The target is the putative DNA-binding transcriptional regulator AlpA from Microbacteriaceae.

Target sequence: MAQRTTPAGGEPAPLDPTRLDLTADGAPIMWTVEETAAFLGLTRHTLDVWRSSKAGGPVYVKIAGNRVRYFPADVRDWLIAQRRGS

Starting nanobody (VHH), numbered sequentially along the chain: QVQLVESGGGLVQAGGSLRLSCVVSGSTISKYPTGWYRQAPGKQRELVAAIGSVGMTIYVDSVKGRFTISKDNAKKTVYLQMNSLKPEDTADYFCNLDDLATGSLNVWGQGTQVTVSS

A model of the two together, with the target as the first chain:
């Protein structure tokens, strides 16, 4: 399994397979950098810079060919951490 | 000035349905992620569902298959359809609009109470 990485440093939360969203065929759903950026209202460039500079962003994985992917559960956890209540 | 106003809460029996609405004024919603959060008494506010600028959605596990988030960009409205309601869904429900790129827009509504009786 590809290594999950926290861009800001630190160890990512343990992988819990029950938290993964799955396709109809049972494969894990993963979002591209472009899809993740669009979901968050960001650009691909912003996510790329955050990963390379370790400045923030969701936990990601690298898959074959060094392509970056995100699990929706990890994007959700990141959104929760970014929450700023009044 | 950006304001979010939730509505559609109320008292409902377990197994029932409610549809929450969040009307946004002073901003578009097409560009920003928006989400529904809830807070039960004595607990921290937690994410329920979020919808992105291009319509992709996420849900917390406890509501998957029961709740549906959607939006209407022209009406500047975000919806949460809640089906098969459980007493555990009882909470004050809040919508949120956030510009994550700048961190300068993080706006919450005042909330709408949902109470699910057994």
């Amino acid at each position: 399994m590809a290594q999950r990485t926290t861009p800001a440093g630190g160890e990512p939360a343990p992988l819990d397979p029950t938290r993964l969203d799955l396709t109809a065929d049972g494969a894990p759903i993963m979002w591209t950098v472009e899809e993740t950026a669009a979901f968050l209202g960001l650009t691909r460039h912003t996510l790329d810079v955050w990963r390379s500079s370790k400045a923030g962003g969701p936990v990601y994985v690298k898959i074959a060919g060094n392509r970056v992917r995100y699990f929706p559960a990890d994007v959700r956890d990141w959104l929760i951490a970014q929450r700023r209540g009044s | 000035q950006v304001q979010l106003v939730e509505s559609g809460g109320g008292l409902v029996q377990a197994g029932g349905s409610l549809r929450l609405s969040c009307v946004v004024s002073g901003s578009t919603i097409s560009k920003y992620p928006t989400g529904w959060y809830r807070q039960a008494p004595g607990k921290q506010r937690e994410l329920v569902a979020a919808i992105g600028s291009v319509g992709m959605t996420i849900y917390v596990d406890s509501v998957k298959g029961r709740f549906t988030i959607s939006k209407d960009n022209a009406k500047k409205t975000v919806y949460l359809q809640m089906n098969s309601l459980k007493p555990e869904d009882t909470a004050d429900y809040f919508c949120n609009l956030d510009d994550l790129a700048t961190g300068s827009l993080n706006v919450w509504g005042q909330g709408t109470q949902v109470t699910v009786s057994s």

Every structure and binding outcome here comes from computation, and none has been measured in an experiment.

## Design 1: L100S

The first change is L100S, in the binder's CDR3 loop, where the leucine rests against the target's L40. The result is predicted to bind more loosely than the parent, meaning the best design so far, and is set aside.

With serine, the binder has no reliable placement on the target. A small polar side chain probably cannot replace the hydrophobic contact between two leucines.

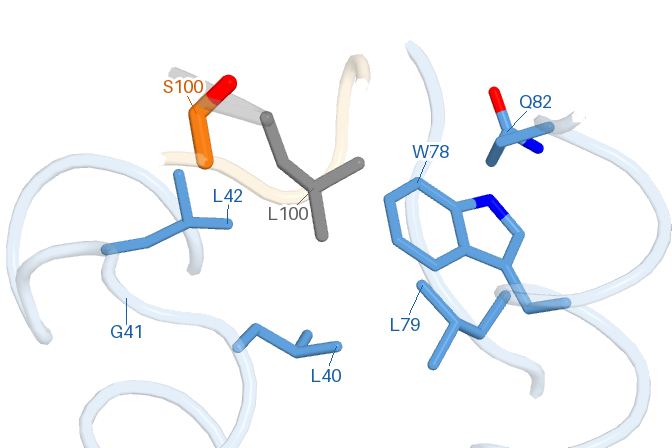
L100S, with the old side chain in gray, the new one in orange, and target residues including L40, W78 and L79 in blue. Throughout, dashed lines are the polar contacts of just the one model drawn; only those that persist from model to model count as bonds in the text.

## Design 2: Y59P

In CDR2, the binder's Y59 makes a hydrogen bond through its backbone to the target's R76. Compared with the parent, the Y59P variant is predicted to bind worse, so tyrosine stays.

The modelled complex is too uncertain to show new contacts. Proline's ring restricts the backbone and may pull it out of the shape that this hydrogen bond needs.

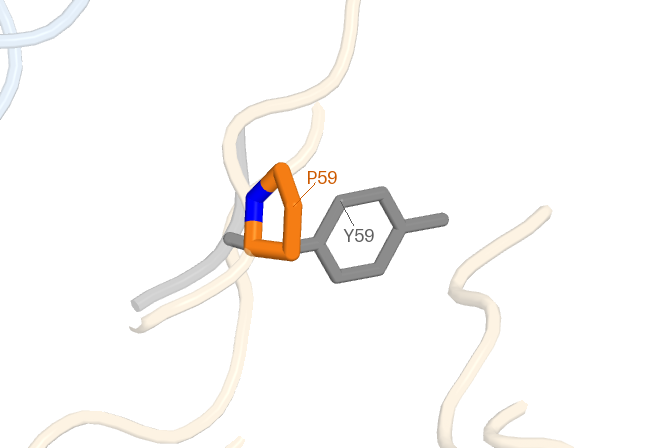
Y59P, with no target residue near enough to be drawn.

## Design 3: D98E

D98E lengthens an acidic CDR3 side chain that has no consistent contact with the target. The change likely leaves complex formation about the same, and it is not kept.

Glutamate does reach the target's R83 and forms a salt bridge. The cost of shedding water and ordering a longer side chain may cancel what the charge pair gains.

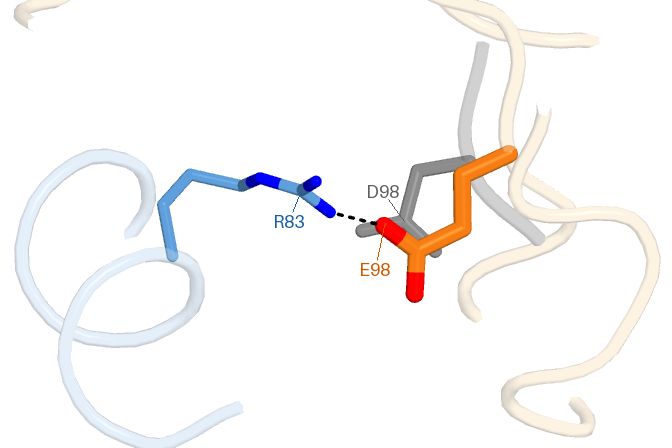
D98E beside the target's R83.

## Design 4: I58P+L100I

The binder's I58 lies against the target's W31, F39 and R76, while its L100 meets the target's L40. With I58P+L100I, predicted affinity falls relative to the parent, and both changes are dropped.

No dependable binding arrangement emerges. Proline could distort the CDR2 backbone, and isoleucine could fit less well than leucine in CDR3, but this pair cannot separate the two effects.

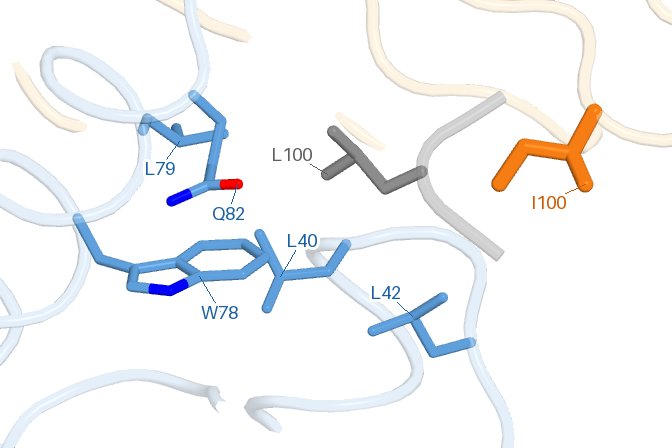
L100I, laid onto the parent's pose, near the target's L40, W78 and L79.

## Design 5: I51S+S53W

Both changes fall in CDR2, where I51 only grazes the target's F39 and S53 hydrogen-bonds to the backbone of the target's A38. Modelled binding strength for I51S+S53W seems lower than for the parent, so neither is kept.

The binder's position becomes uncertain. Tryptophan removes the serine hydroxyl and adds bulk close to a target helix, while losing isoleucine may weaken the loop's internal support. Either could be responsible.

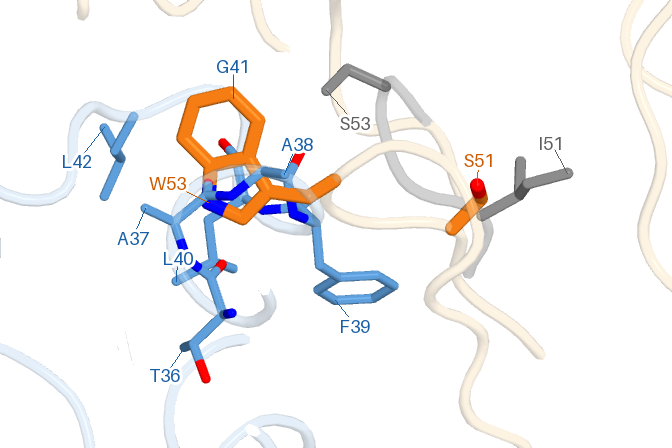
I51S+S53W, laid onto the parent's pose, beside the target's T36 through L42.

## Design 6: I51R

The change under test is I51R, which puts a long, charged side chain where the binder brushes the target's F39. The result is predicted to bind about as tightly as the parent, which stays in place.

Arginine makes the same glancing contact, and the binder's I58 picks up a contact with the target's V75. Position 51 seems to contribute little directly to the interface.

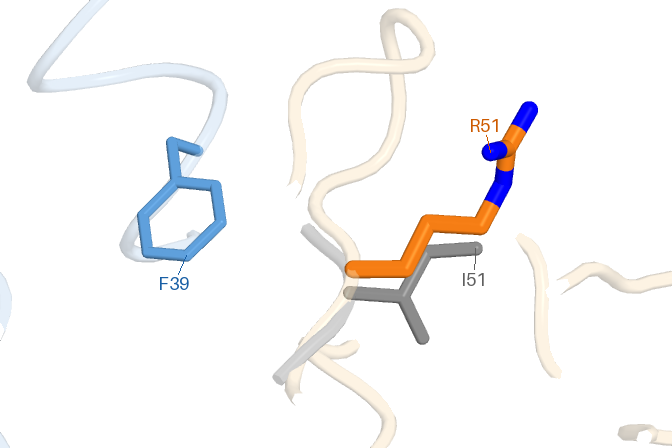
I51R near the target's F39.

## Design 7: G52S

G52S adds a small side chain to a CDR2 glycine that lies just within reach of the target's F39. Set against the parent, its computed binding is worse, and glycine is retained.

The variant has no well-defined bound position. Glycine may be useful here because it lets the loop approach the target closely, or because it permits a backbone shape that other residues resist.

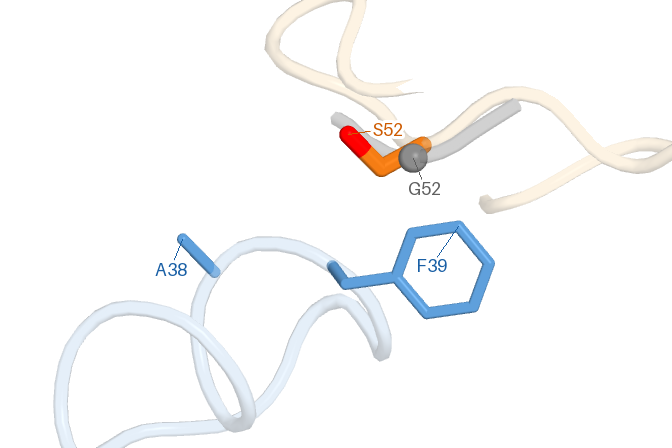
G52S beside the target's A38 and F39.

## Design 8: G52R

G52R gives the same binder glycine, next to the target's F39, a long and positively charged side chain. It likely disfavors complex formation and is discarded.

Again there is no trustworthy arrangement to inspect. Serine and arginine differ greatly in size and charge, so their shared result suggests that losing glycine is itself the problem.

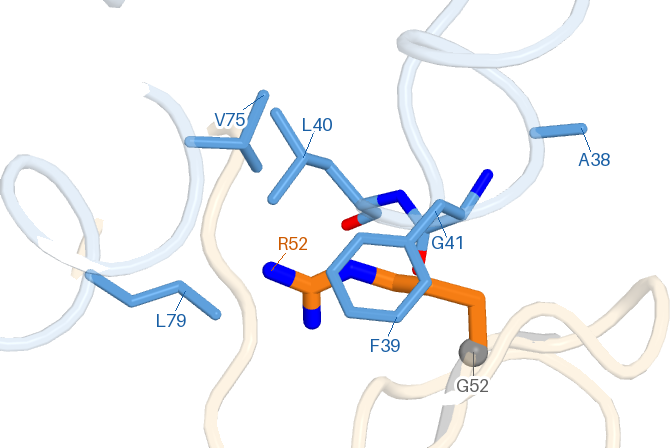
G52R, laid onto the parent's pose, among target residues including A38, F39 and L79.

## Design 9: V54I+L100G

V54I enlarges a CDR2 side chain that sits against the target's A38, and L100G removes the CDR3 side chain that meets the target's L40. With both on the binder, expected affinity drops below the parent's, and neither is carried forward.

The complex is too poorly defined to reveal contacts. Losing leucine is a plausible cause, given L100S, but the effect of V54I cannot be read from this pair.

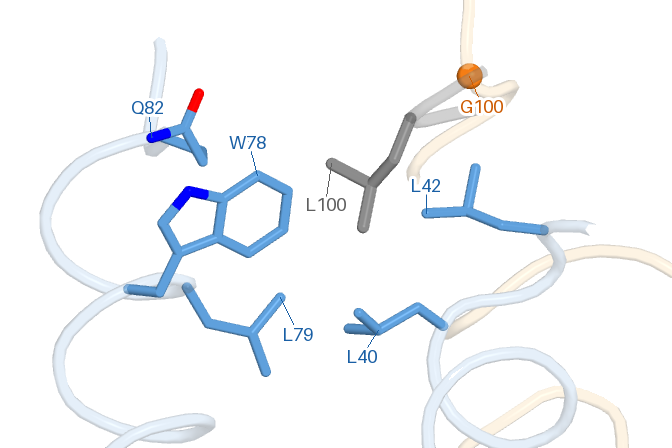
L100G from V54I+L100G, laid onto the parent's pose, near the target's L40, W78 and L79.

## Design 10: L100G

Here L100G comes alone, taking away the binder's contact with the target's L40. Predicted binding strength appears lower than the parent's, so leucine stays.

The binder again lacks a clear placement, which shows that L100G can do harm without V54I. Together with the serine result, this suggests that position 100 needs hydrophobic bulk to cover its patch of the target.

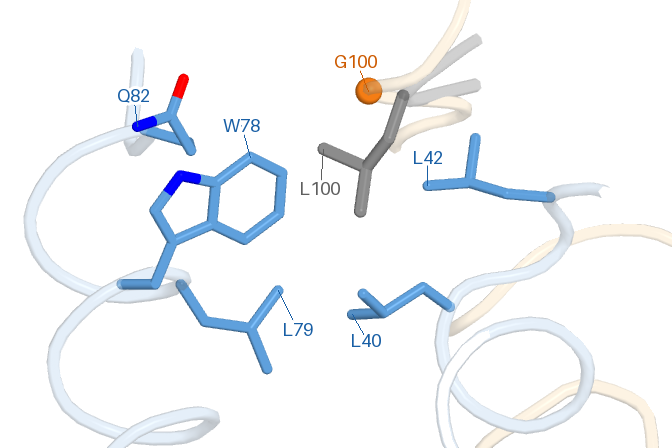
L100G alone, laid onto the parent's pose, with the target's L40, L42, W78, L79 and Q82.

## Design 11: V54N

This time the change is V54N, which swaps the CDR2 valine lying against the target's A38 for a polar amide. The result is predicted to bind far more tightly than the parent and becomes the new parent.

Asparagine keeps the A38 contact and adds a hydrogen bond to the backbone of the target's E35. Elsewhere, the binder's D61 gains a salt bridge with the target's R19, and the binder's M56 loses contact with the target's F39. The likely advantage is that asparagine still fits against the helix while adding a directional bond that valine's side chain cannot make.

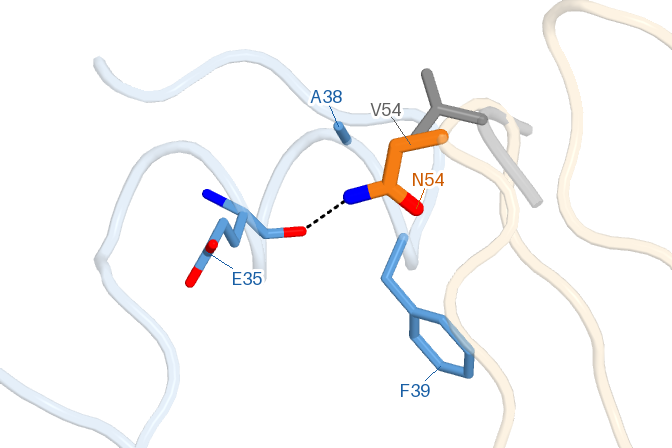
V54N beside the target's E35, A38 and F39.

## Design 12: G52F

In the new parent, the binder's G52 lightly touches the target's A38 and F39. The G52F variant is predicted to bind far worse than that parent and is dropped.

No convincing bound arrangement remains. An aromatic ring might seem a natural partner for F39, but there is probably no room for it. Small polar, charged and aromatic replacements all point to a need for glycine.

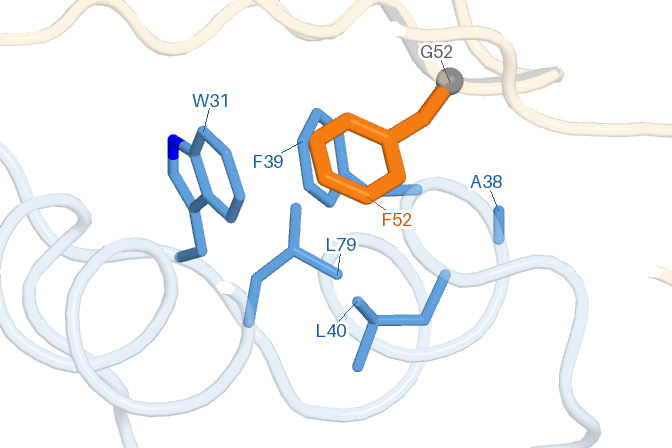
G52F, laid onto the parent's pose, among target residues including W31, A38 and F39.

## Design 13: I58T

I58T puts a smaller, hydroxyl-bearing side chain where CDR2 meets the target's W31, F39 and R76. The change likely favors complex formation, and it joins V54N in the parent.

Threonine keeps those contacts and adds a hydrogen bond to R76. The binder's S53 also gains a backbone-to-backbone hydrogen bond with the target's F39, and framework residue W108 settles against the target's R83. The binder's D61 trades its salt bridge with the target's R19 for simple contact.

Threonine plausibly suits this mixed surface because it branches like isoleucine, offering a methyl group to the aromatic rings and a hydroxyl to the arginine.

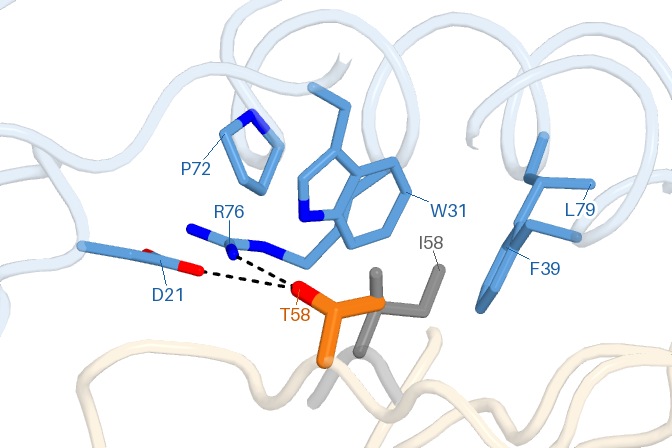
I58T among target residues including D21, W31, F39 and R76.

## Design 14: T34V+A50L

The binder's T34, in CDR1, has no regular contact with the target, while A50, in CDR2, only just reaches the target's F39 and L79. With T34V+A50L, predicted affinity rises above the parent's, and both changes are carried forward.

Leucine now fits against the target's F39, R76 and L79, while V34 still makes no steady contact. The gain comes despite the loss of the salt bridge between the binder's D61 and the target's R76. Leucine may fill space that alanine leaves between two target helices, and valine may help within the nanobody. Neither is tested alone, so the credit belongs to the pair.

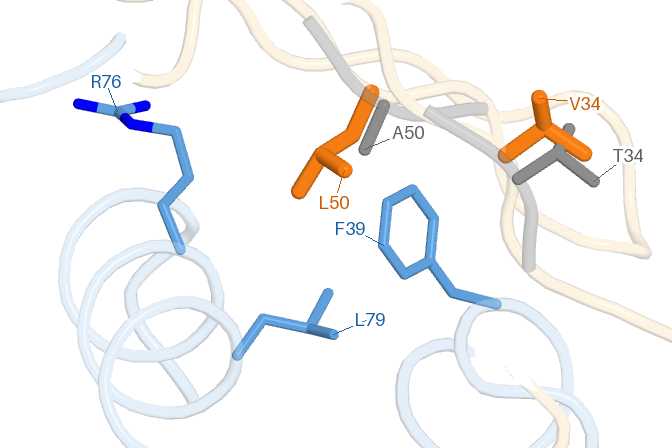
T34V+A50L, shown with the target's F39, R76 and L79.

## Design 15: Y59V

Y59V removes the aromatic ring from the binder residue whose backbone bonds to the target's R76. Computed binding strength seems level with the parent's, and the change is not adopted.

The backbone hydrogen bond survives. The binder's D61 regains its salt bridge with R76, and the positive charge of the binder's K64 no longer sits near that arginine, though neither shift brings a clear net benefit. Since valine is tolerated and proline is not, backbone geometry probably matters more here than the ring.

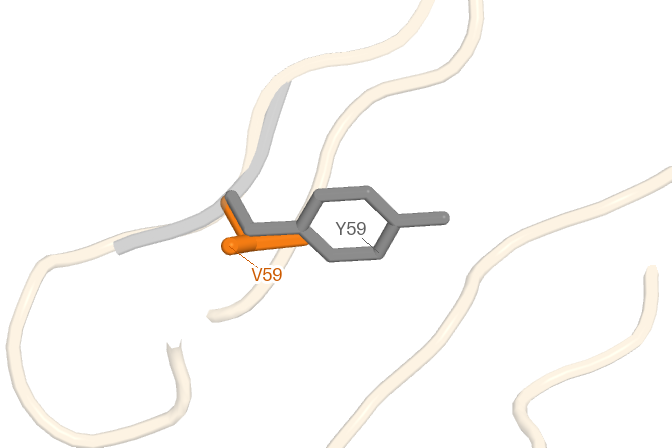
Y59V, with no target residue close enough to appear.

## Design 16: D98N

In the current parent, the binder's D98 lies against the target's R83 and forms a salt bridge with it. D98N removes the charge while keeping a similar shape, and the result is predicted to bind about as tightly as the parent. Aspartate stays.

Asparagine only skims R83, while the binder's L100 gains a contact with the target's Q82. That contact may compensate, but the equally neutral D98E suggests that a salt bridge from this position adds little.

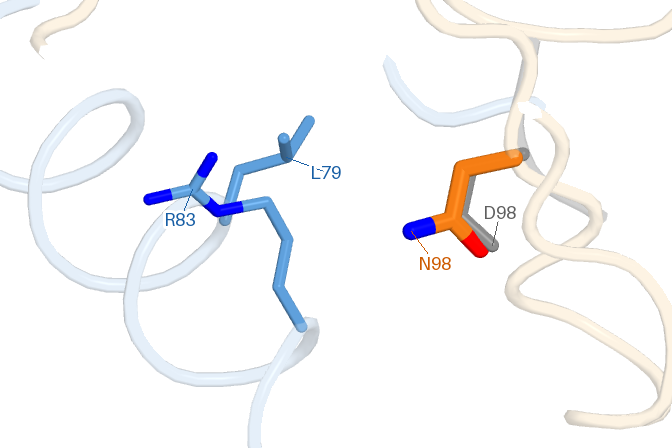
D98N near the target's L79 and R83.

## What the target wants from a binder

The best design overall is design 14, which carries T34V+A50L+V54N+I58T. It is predicted to bind far better than the starting nanobody, and its interface is modelled with confidence.

Final sequence: QVQLVESGGGLVQAGGSLRLSCVVSGSTISKYPVGWYRQAPGKQRELVALIGSNGMTTYVDSVKGRFTISKDNAKKTVYLQMNSLKPEDTADYFCNLDDLATGSLNVWGQGTQVTVSS

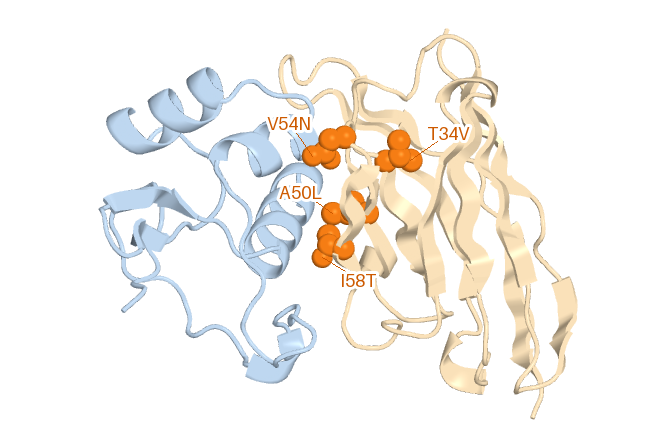
The final complex, with the target in pale blue, the binder in pale orange, and the side chains of T34V+A50L+V54N+I58T as orange spheres.

The predictions favor a binder that covers the target's helical surface around F39, L40, R76 and L79, with CDR2 carrying most of the interface. There they favor compact polar side chains that keep close contact while adding hydrogen bonds. The binder's N54, the largest single step forward, bonds to the backbone of the target's E35. Likewise, the binder's S53 bonds to the target's backbone at A38 and F39, and its T58 to the target's D21 and R76.

Hydrophobic bulk is favored where there is room for it. The binder's L100 covers the target's L40 and W78, and its M56 lies against the target's W31, E35 and F39. Leucine at binder position 50, favored together with V34, spans the target's F39 and L79.

Binder positions 51 and 98 appear more forgiving, as does 59 if its backbone bond survives, and an extra salt bridge is no guarantee of better predicted binding. The predictions argue against any side chain at position 52 and against shrinking L100 to serine or glycine. They also disfavor proline at 59, with less certain warnings, drawn only from paired changes, about proline at 58 and tryptophan at 53.